The target is a bacterial antitoxin.

Target sequence: MRYSTQVKPISYLKANAAKVLLQLTEQREPLIITQNGEAKAVIQDVASYEETQETLALLKILALGNQEIEAGKVKPVNDVAARLRAKSAGR

Starting minibinder sequence: SEPYIPDSYLSDLVDYAFDILDRGRRSGDLAAGEKSVRKVETELLKVANSPTIAELFNEIIAKYQ

Structure prediction before any mutation:
């Protein structure tokens, strides 16, 4: 299966830490760590984590803006851009 | 005719773009920051396809060059 999630016990992580880090970086697939048969943690490469956080931030902004569209709170792009250019000139 | 957008789309995404570029400058990885900002620009152009948006994002990125 193309999107299977790997599950390993904590003992595997303790014995194979370097291999796990290399595998995470190469495969870009999260690893679930179990302890006493119970899932305790998810380990993910930093690049994938950061991409997910960036996507979530963008989706939040777009979702909040949909509320403004439904309320009719829209303006011409050129008017909004002119205001932002004036604002960023002070930055 | 000119596209209409929520004020928040452009204002919030521009603030986010500056935050990305500020973090990239502090971390020494402006190239990654620019790549992320271009993704934001791409998504905004899908909503409001205007050359004004592309020009604005070029201006923002240029401030960090």
């Amino acid at each position: 299966m193309r999107y299977s999630t790997q599950v390993k016990p904590i003992s595997y992580l303790k014995a194979n830490a370097a291999k796990v880090l290399l595998q995470l970086t190469e495969q870009r697939e999260p690893l679930i760590i179990t302890q006493n048969g119970e899932a305790k943690a998810v380990i993910q490469d930093v690049a994938s984590y950061e991409e997910t956080q960036e996507t979530l931030a963008l989706l939040k902004i777009l979702a909040l803006g949909n509320q403004e569209i439904e309320a009719g709170k829209v303006k011409p792009v050129n008017d909004v851009a002119a205001r932002l250019r004036a604002k960023s000139a002070g930055r | 005719s000119e596209p209409y957008i929520p004020d928040s789309y452009l204002s919030d995404l521009v603030d986010y773009a500056f935050d990305i570029l500020d973090r990239g400058r502090r971390s020494g990885d402006l190239a990654a920051g620019e790549k992320s900002v271009r993704k934001v620009e791409t998504e905004l152009l899908k909503v409001a396809n205007s050359p004004t948006i592309a020009e604005l994002f070029n201006e923002i990125i240029a401030k960090y060059q």

Every structure and outcome here is computed, and none comes from measurement.

Is it favourable to swap the binder's E to Y at position 2, P to M at 3 and P to K at 6? In this loop, E2 and P3 meet target residues P76 to N78, while P6 touches target G65, E68, I69 and V74.

Prediction: No, unfavourable, so the starting design remains the baseline. The variant has no reliable placement on the target, and no single swap can be blamed.

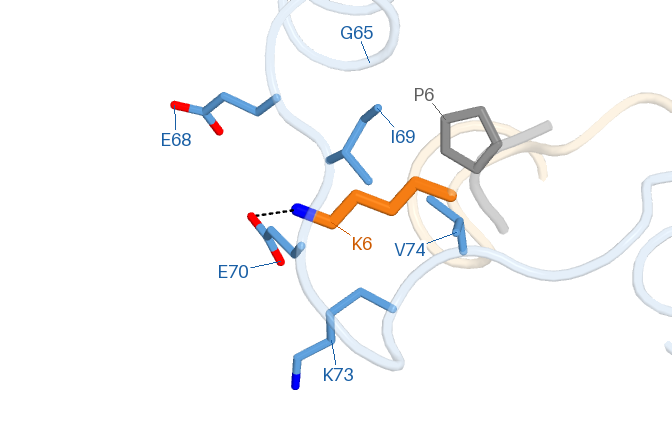
P to K at binder position 6 (old side chain gray, new orange), with target G65, E68, I69 and V74 in blue. In every panel, a dashed line is a polar contact in that particular model; only those that persist from model to model count as bonds in the text.

Better, worse or tie: P to V at binder position 6 alone, replacing the same proline beside target G65 and E68?

Prediction: Worse. The binding arrangement becomes uncertain. Branched valine may fit poorly so close to the target helix.

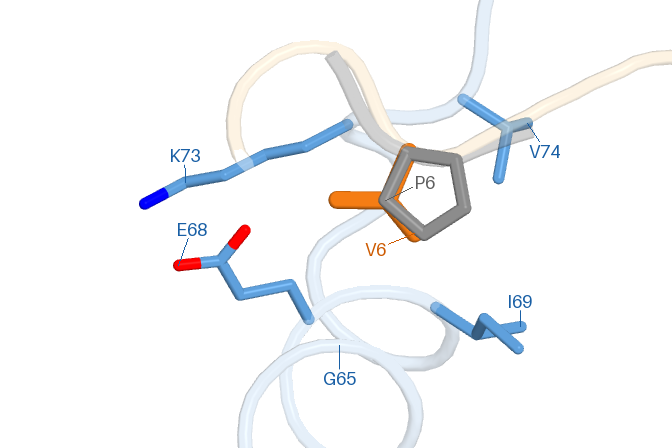
P to V at position 6, with target G65, E68, I69 and V74.

Verdict on I to D at binder position 5? This loop isoleucine touches target V77 and shares a backbone hydrogen bond with target K75.

Prediction: Detrimental. No dependable complex emerges, plausibly because a charged carboxylate suits the nonpolar V77 poorly.

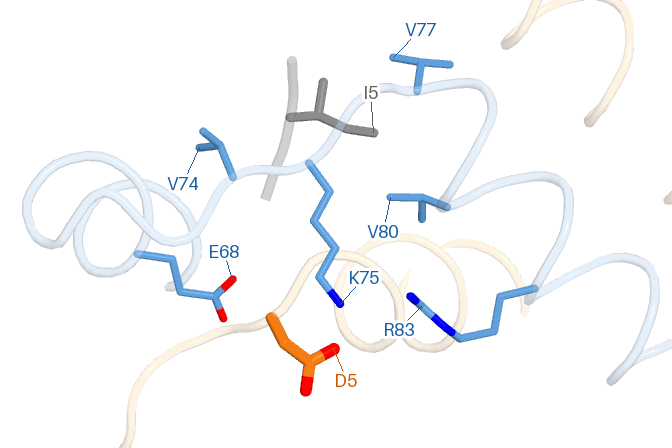
I to D at position 5, overlaid on the baseline's pose, with target K75, V77 and V80.

Does Y to M at binder position 9 favour binding? This first-helix tyrosine touches target L62, G65 and I69, and hydrogen-bonds to N66 and the L62 backbone.

Prediction: Yes, strongly, and this becomes the baseline. M9 keeps the contacts with target L62 and G65, while binder D7 gains contact with target V80 and a salt bridge to K75. A flexible, nonpolar chain may settle against this helix more easily than a ring, outweighing the lost hydrogen bonds.

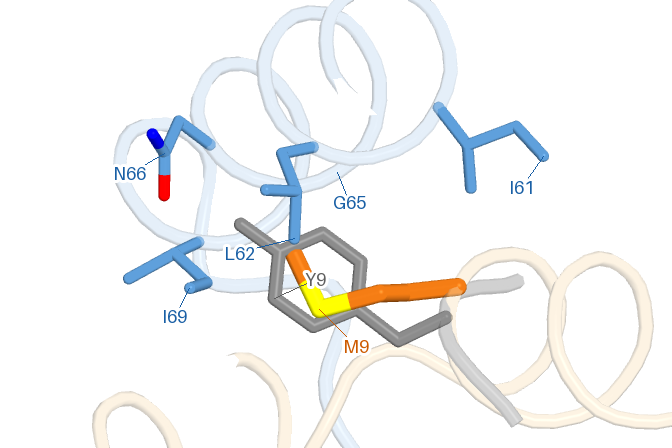
Y to M at position 9, with target L62, G65, N66 and I69.

Better, worse or tie: D to P at binder position 12, L to F at 13 and V to F at 40? D12 touches target I61, L13 touches target L58 and I61, and V40, in the second helix, grazes L58.

Prediction: Much worse. P12 still meets target I61, F13 adds target L62 and F40 rests on L58, but binder Y16 loses target E54 and binder E43 loses L62. Proline may distort the first helix, or the rings may crowd their neighbours.

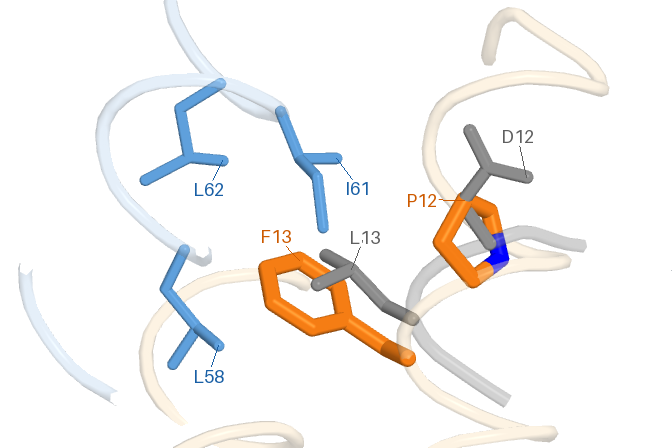
L to F at position 13 and D to P at 12, with target L58, I61 and L62.

Verdict on P to Y at binder position 6, where proline nestles against target G65, E68, I69 and V74?

Prediction: Severely detrimental. The binder cannot be placed with confidence, which suggests too little room for an aromatic ring.

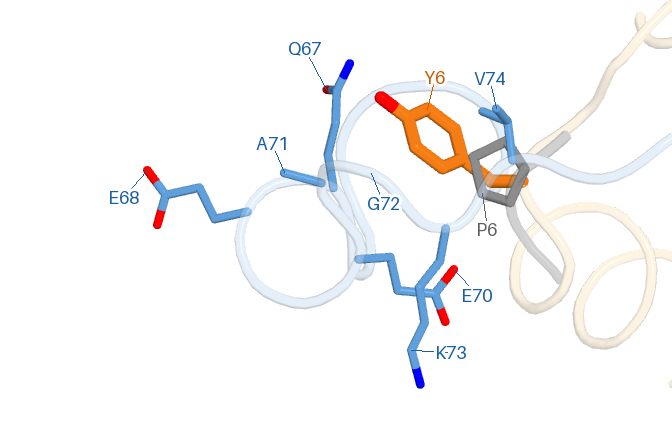
P to Y at position 6, with target E68, G72, K73 and V74.

Would P to I at binder position 6 with F to Q at 18 be favourable? P6 lies by target G65 and I69, and first-helix F18 against target S88 and R91.

Prediction: No, highly unfavourable. The new contacts are uncertain. Isoleucine may crowd the site as valine seems to, though the swap at 18 could contribute.

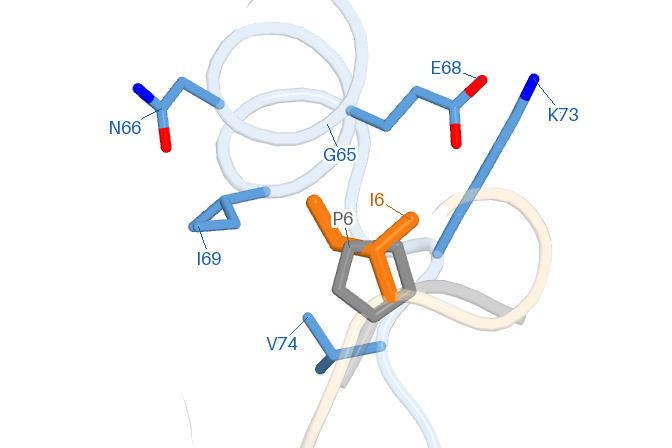
P to I at position 6, with target G65, E68, I69 and V74.

Better, worse or tie: P to S at binder position 6, L to S at 13 and F to Y at 18? On the target, P6 meets G65, E68, I69 and V74, L13 meets L58 and I61, and F18 meets S88 and R91.

Prediction: Better, and all three swaps enter the baseline. S6 loses target V74 but hydrogen-bonds to E68, Y18 hydrogen-bonds to target S88, and S13 only brushes target I61. Serine is probably small enough for position 6, and the new bonds may help, but the credit cannot be divided.

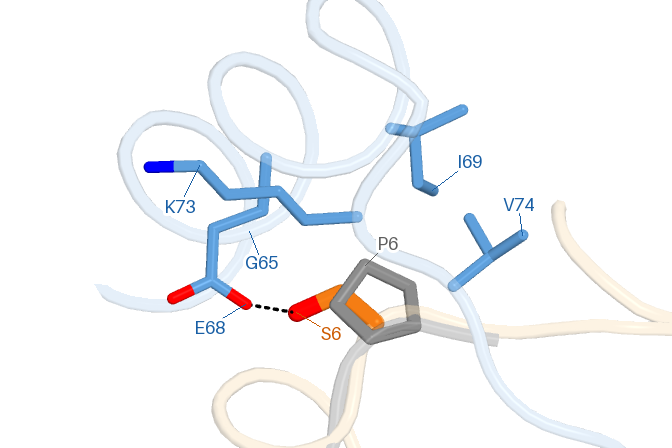
P to S at position 6, with target G65, E68 and I69.

Verdict on Y to L at binder position 4 with Y to F at 18? Y4 lies along the target loop at V74, K75 and P76, while Y18 touches target R91 and hydrogen-bonds to S88.

Prediction: Neutral, so the baseline stays. Both replacements keep their neighbours, though F18 lacks the hydrogen bond. Neither the ring at 4 nor the hydroxyl at 18 appears essential.

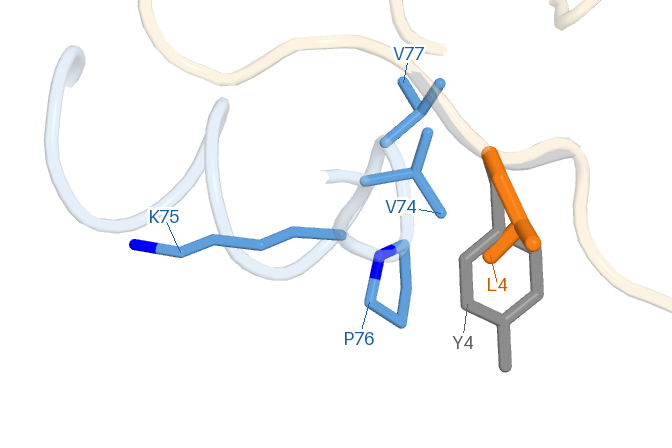
Y to L at position 4, with target V74, K75 and P76.

Is S to N at binder position 11 with T to S at 52 favourable? S11 touches target L84, and third-helix T52 touches target V77 and hydrogen-bonds to N78.

Prediction: Neither favourable nor harmful. N11 still meets L84, and S52 trades contact with V77 for N78 while keeping the bond. These polar replacements seem to do similar work.

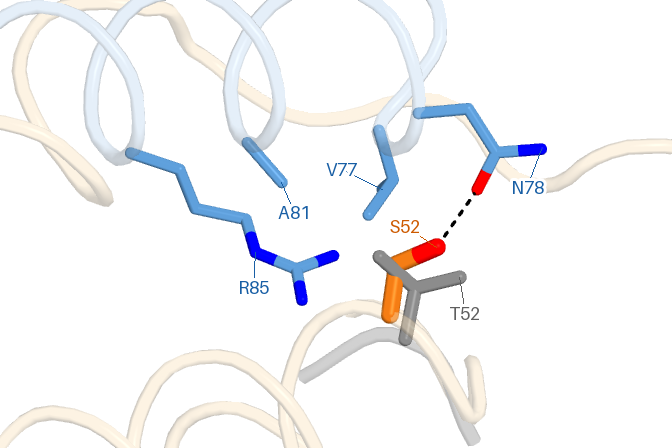
T to S at position 52, with target V77 and N78.

Better, worse or tie: D to A at binder position 12, Y to F at 16 and L to S at 45? D12 touches target I61, Y16 touches target A57 and I61 and hydrogen-bonds to the E54 backbone, and L45 makes no lasting target contact.

Prediction: Tie. A12 keeps I61, S45 remains uninvolved, and F16 loses the bond but covers target E54, A57, L58 and I61. That broader contact may offset losses elsewhere, including binder E55's salt bridge to target R85.

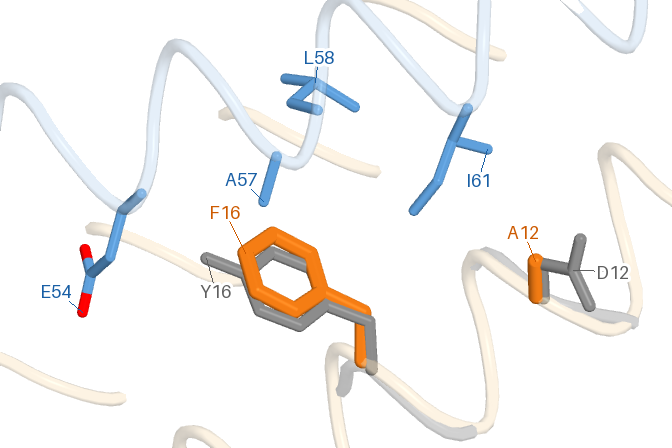
Y to F at position 16 and D to A at 12, with target E54, A57, L58 and I61.

Verdict on Y to Q at binder position 4, I to T at 5 and E to K at 55? Y4 and I5 line the target from V74 to V77, and third-helix E55 pairs with target R85.

Prediction: Strongly detrimental. No trustworthy arrangement is found. A more polar loop may grip less well, and lysine may repel R85, but these effects are not separated.

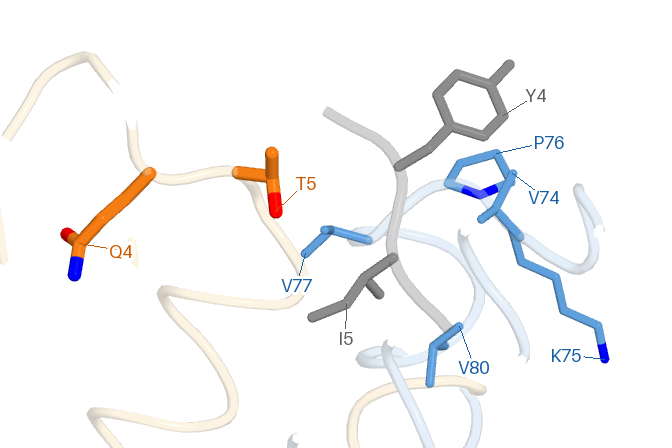
Y to Q at position 4 and I to T at 5, overlaid on the baseline's pose, with target V74 to V77.

Does S to N at binder position 36 favour binding? This second-helix serine hydrogen-bonds to target E54.

Prediction: It neither helps nor harms. N36 makes the same bond, so either donor apparently serves.

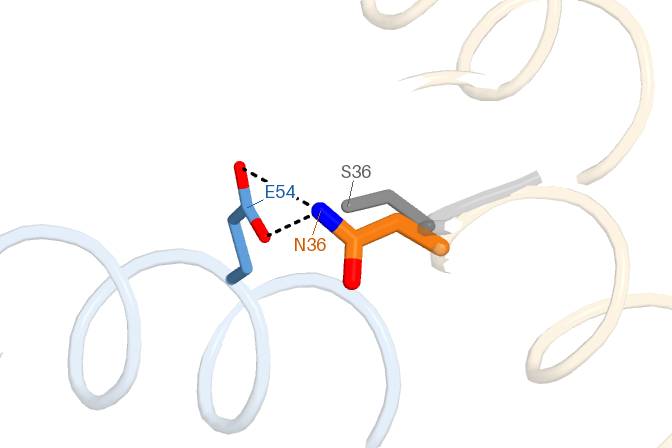
S to N at position 36, with target E54.

Better, worse or tie: S to M at binder position 6? The serine sits against target G65, E68 and I69, hydrogen-bonding to E68.

Prediction: Much worse. The binder's placement becomes unreliable. Methionine lacks the hydroxyl and, although flexible, is probably too large.

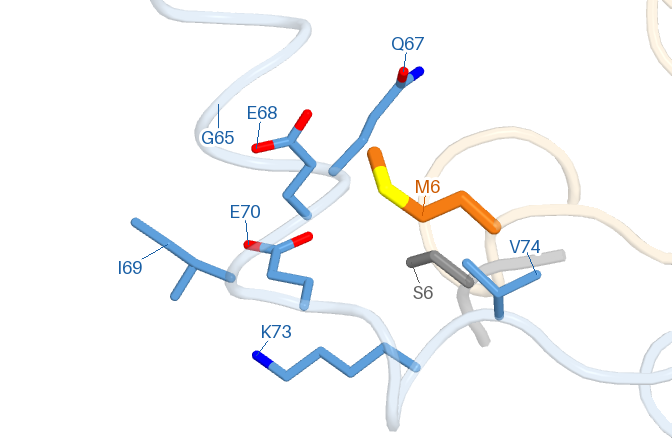
S to M at position 6, with target G65, E68 and I69.

Verdict on S to G at binder position 13, E to Q at 43 and K to R at 63? S13 grazes target I61, E43 touches target L58 and L62, and K63 hydrogen-bonds to target S88.

Prediction: Neutral. G13 and Q43 keep those contacts, and R63 still bonds to the S88 backbone, though near the like-charged target R91. The largely preserved contacts may explain the tie.

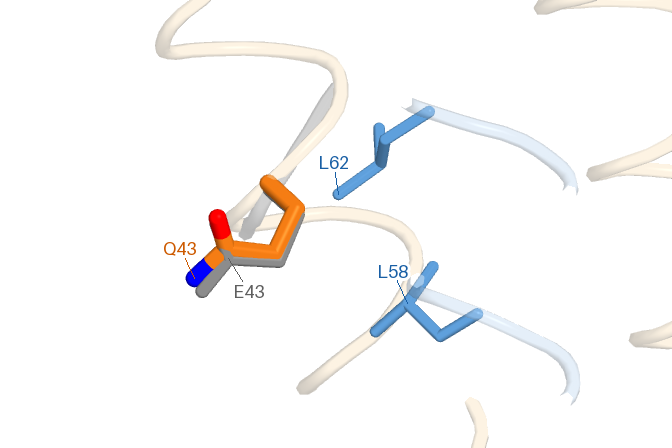
E to Q at position 43, with target L58 and L62.

Is E to Q at binder position 43 favourable alone? This second-helix glutamate leans on target L58 and L62.

Prediction: Neither favourable nor harmful. Q43 retains only L62. The charge here seems to matter little.

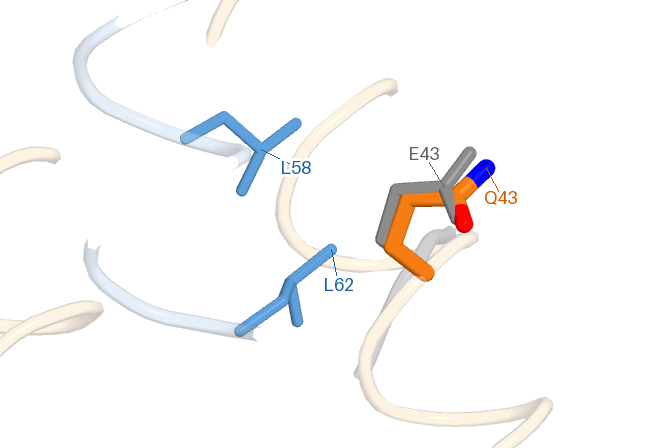
E to Q at position 43, beside target L58 and L62.

Better, worse or tie: E to N at binder position 2 with Y to L at 16? E2 touches target P76 and hydrogen-bonds to N78, while Y16 touches target A57 and I61 and bonds to the E54 backbone.

Prediction: Better, and both swaps join the baseline. N2 only skims the target, L16 fits against target A57, L58 and I61, and binder I20 gains target E54. Leucine plausibly suits this nonpolar patch, although neither swap is tested alone.

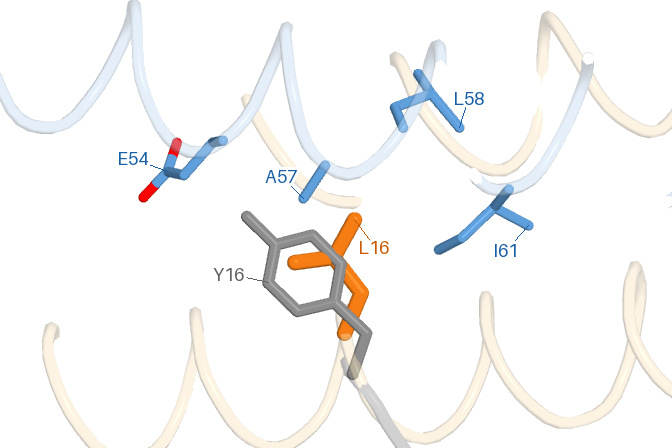
Y to L at position 16, with target E54, A57, L58 and I61.

Verdict on I to V at binder position 5, where isoleucine touches target V77 and bonds backbone to backbone with K75?

Prediction: Neutral, so isoleucine stays. V5 keeps both interactions and adds target V80, while binder D22 gains a salt bridge to target R91. A smaller nonpolar chain appears sufficient.

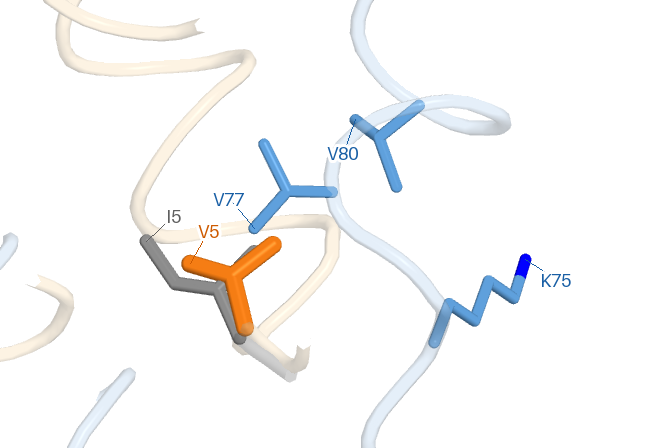
I to V at position 5, with target K75, V77 and V80.

The best design carries E to N at position 2, P to S at 6, Y to M at 9, L to S at 13, Y to L at 16 and F to Y at 18. It is predicted to bind far better than the start, with a confidently modelled interface.

Final sequence: SNPYISDSMLSDSVDLAYDILDRGRRSGDLAAGEKSVRKVETELLKVANSPTIAELFNEIIAKYQ

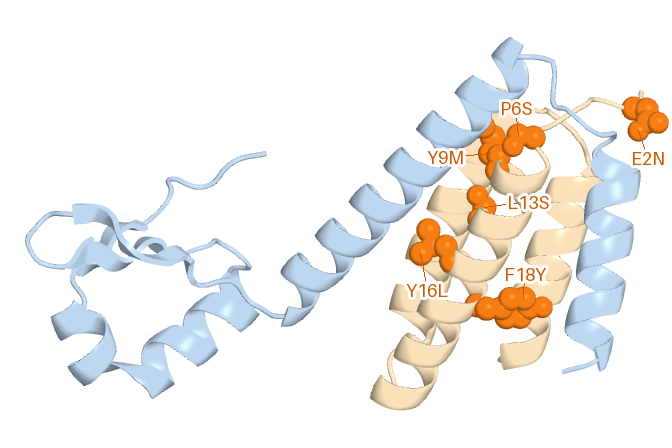
The whole final complex, with the target pale blue, the binder pale orange and side chains that differ from the start as orange spheres.

The predictions favour a binder loop whose backbone pairs with target K75 and V77, with tyrosine or leucine at position 4 and isoleucine or valine at 5. Position 6, against target G65, E68 and I69, calls for compact serine or proline. Along the target helix, methionine at binder position 9 gives the clearest single gain, and leucine at 16, facing target A57, L58 and I61, belongs to another improved variant.

In the final model, binder L10 and V14 cover target L84. Polar contacts surround these nonpolar patches: binder D7 with target K75 and R83, binder E59 with target R85, and binder R23 and S36 with target E54. Conservative polar swaps appear tolerated at binder positions 11, 36, 43, 52 and 63.

The predictions disfavour long, branched or aromatic side chains at 6 and aspartate at 5. They also disfavour two combinations: proline at 12 with phenylalanines at 13 and 40, and polar swaps at 4 and 5 with lysine at 55.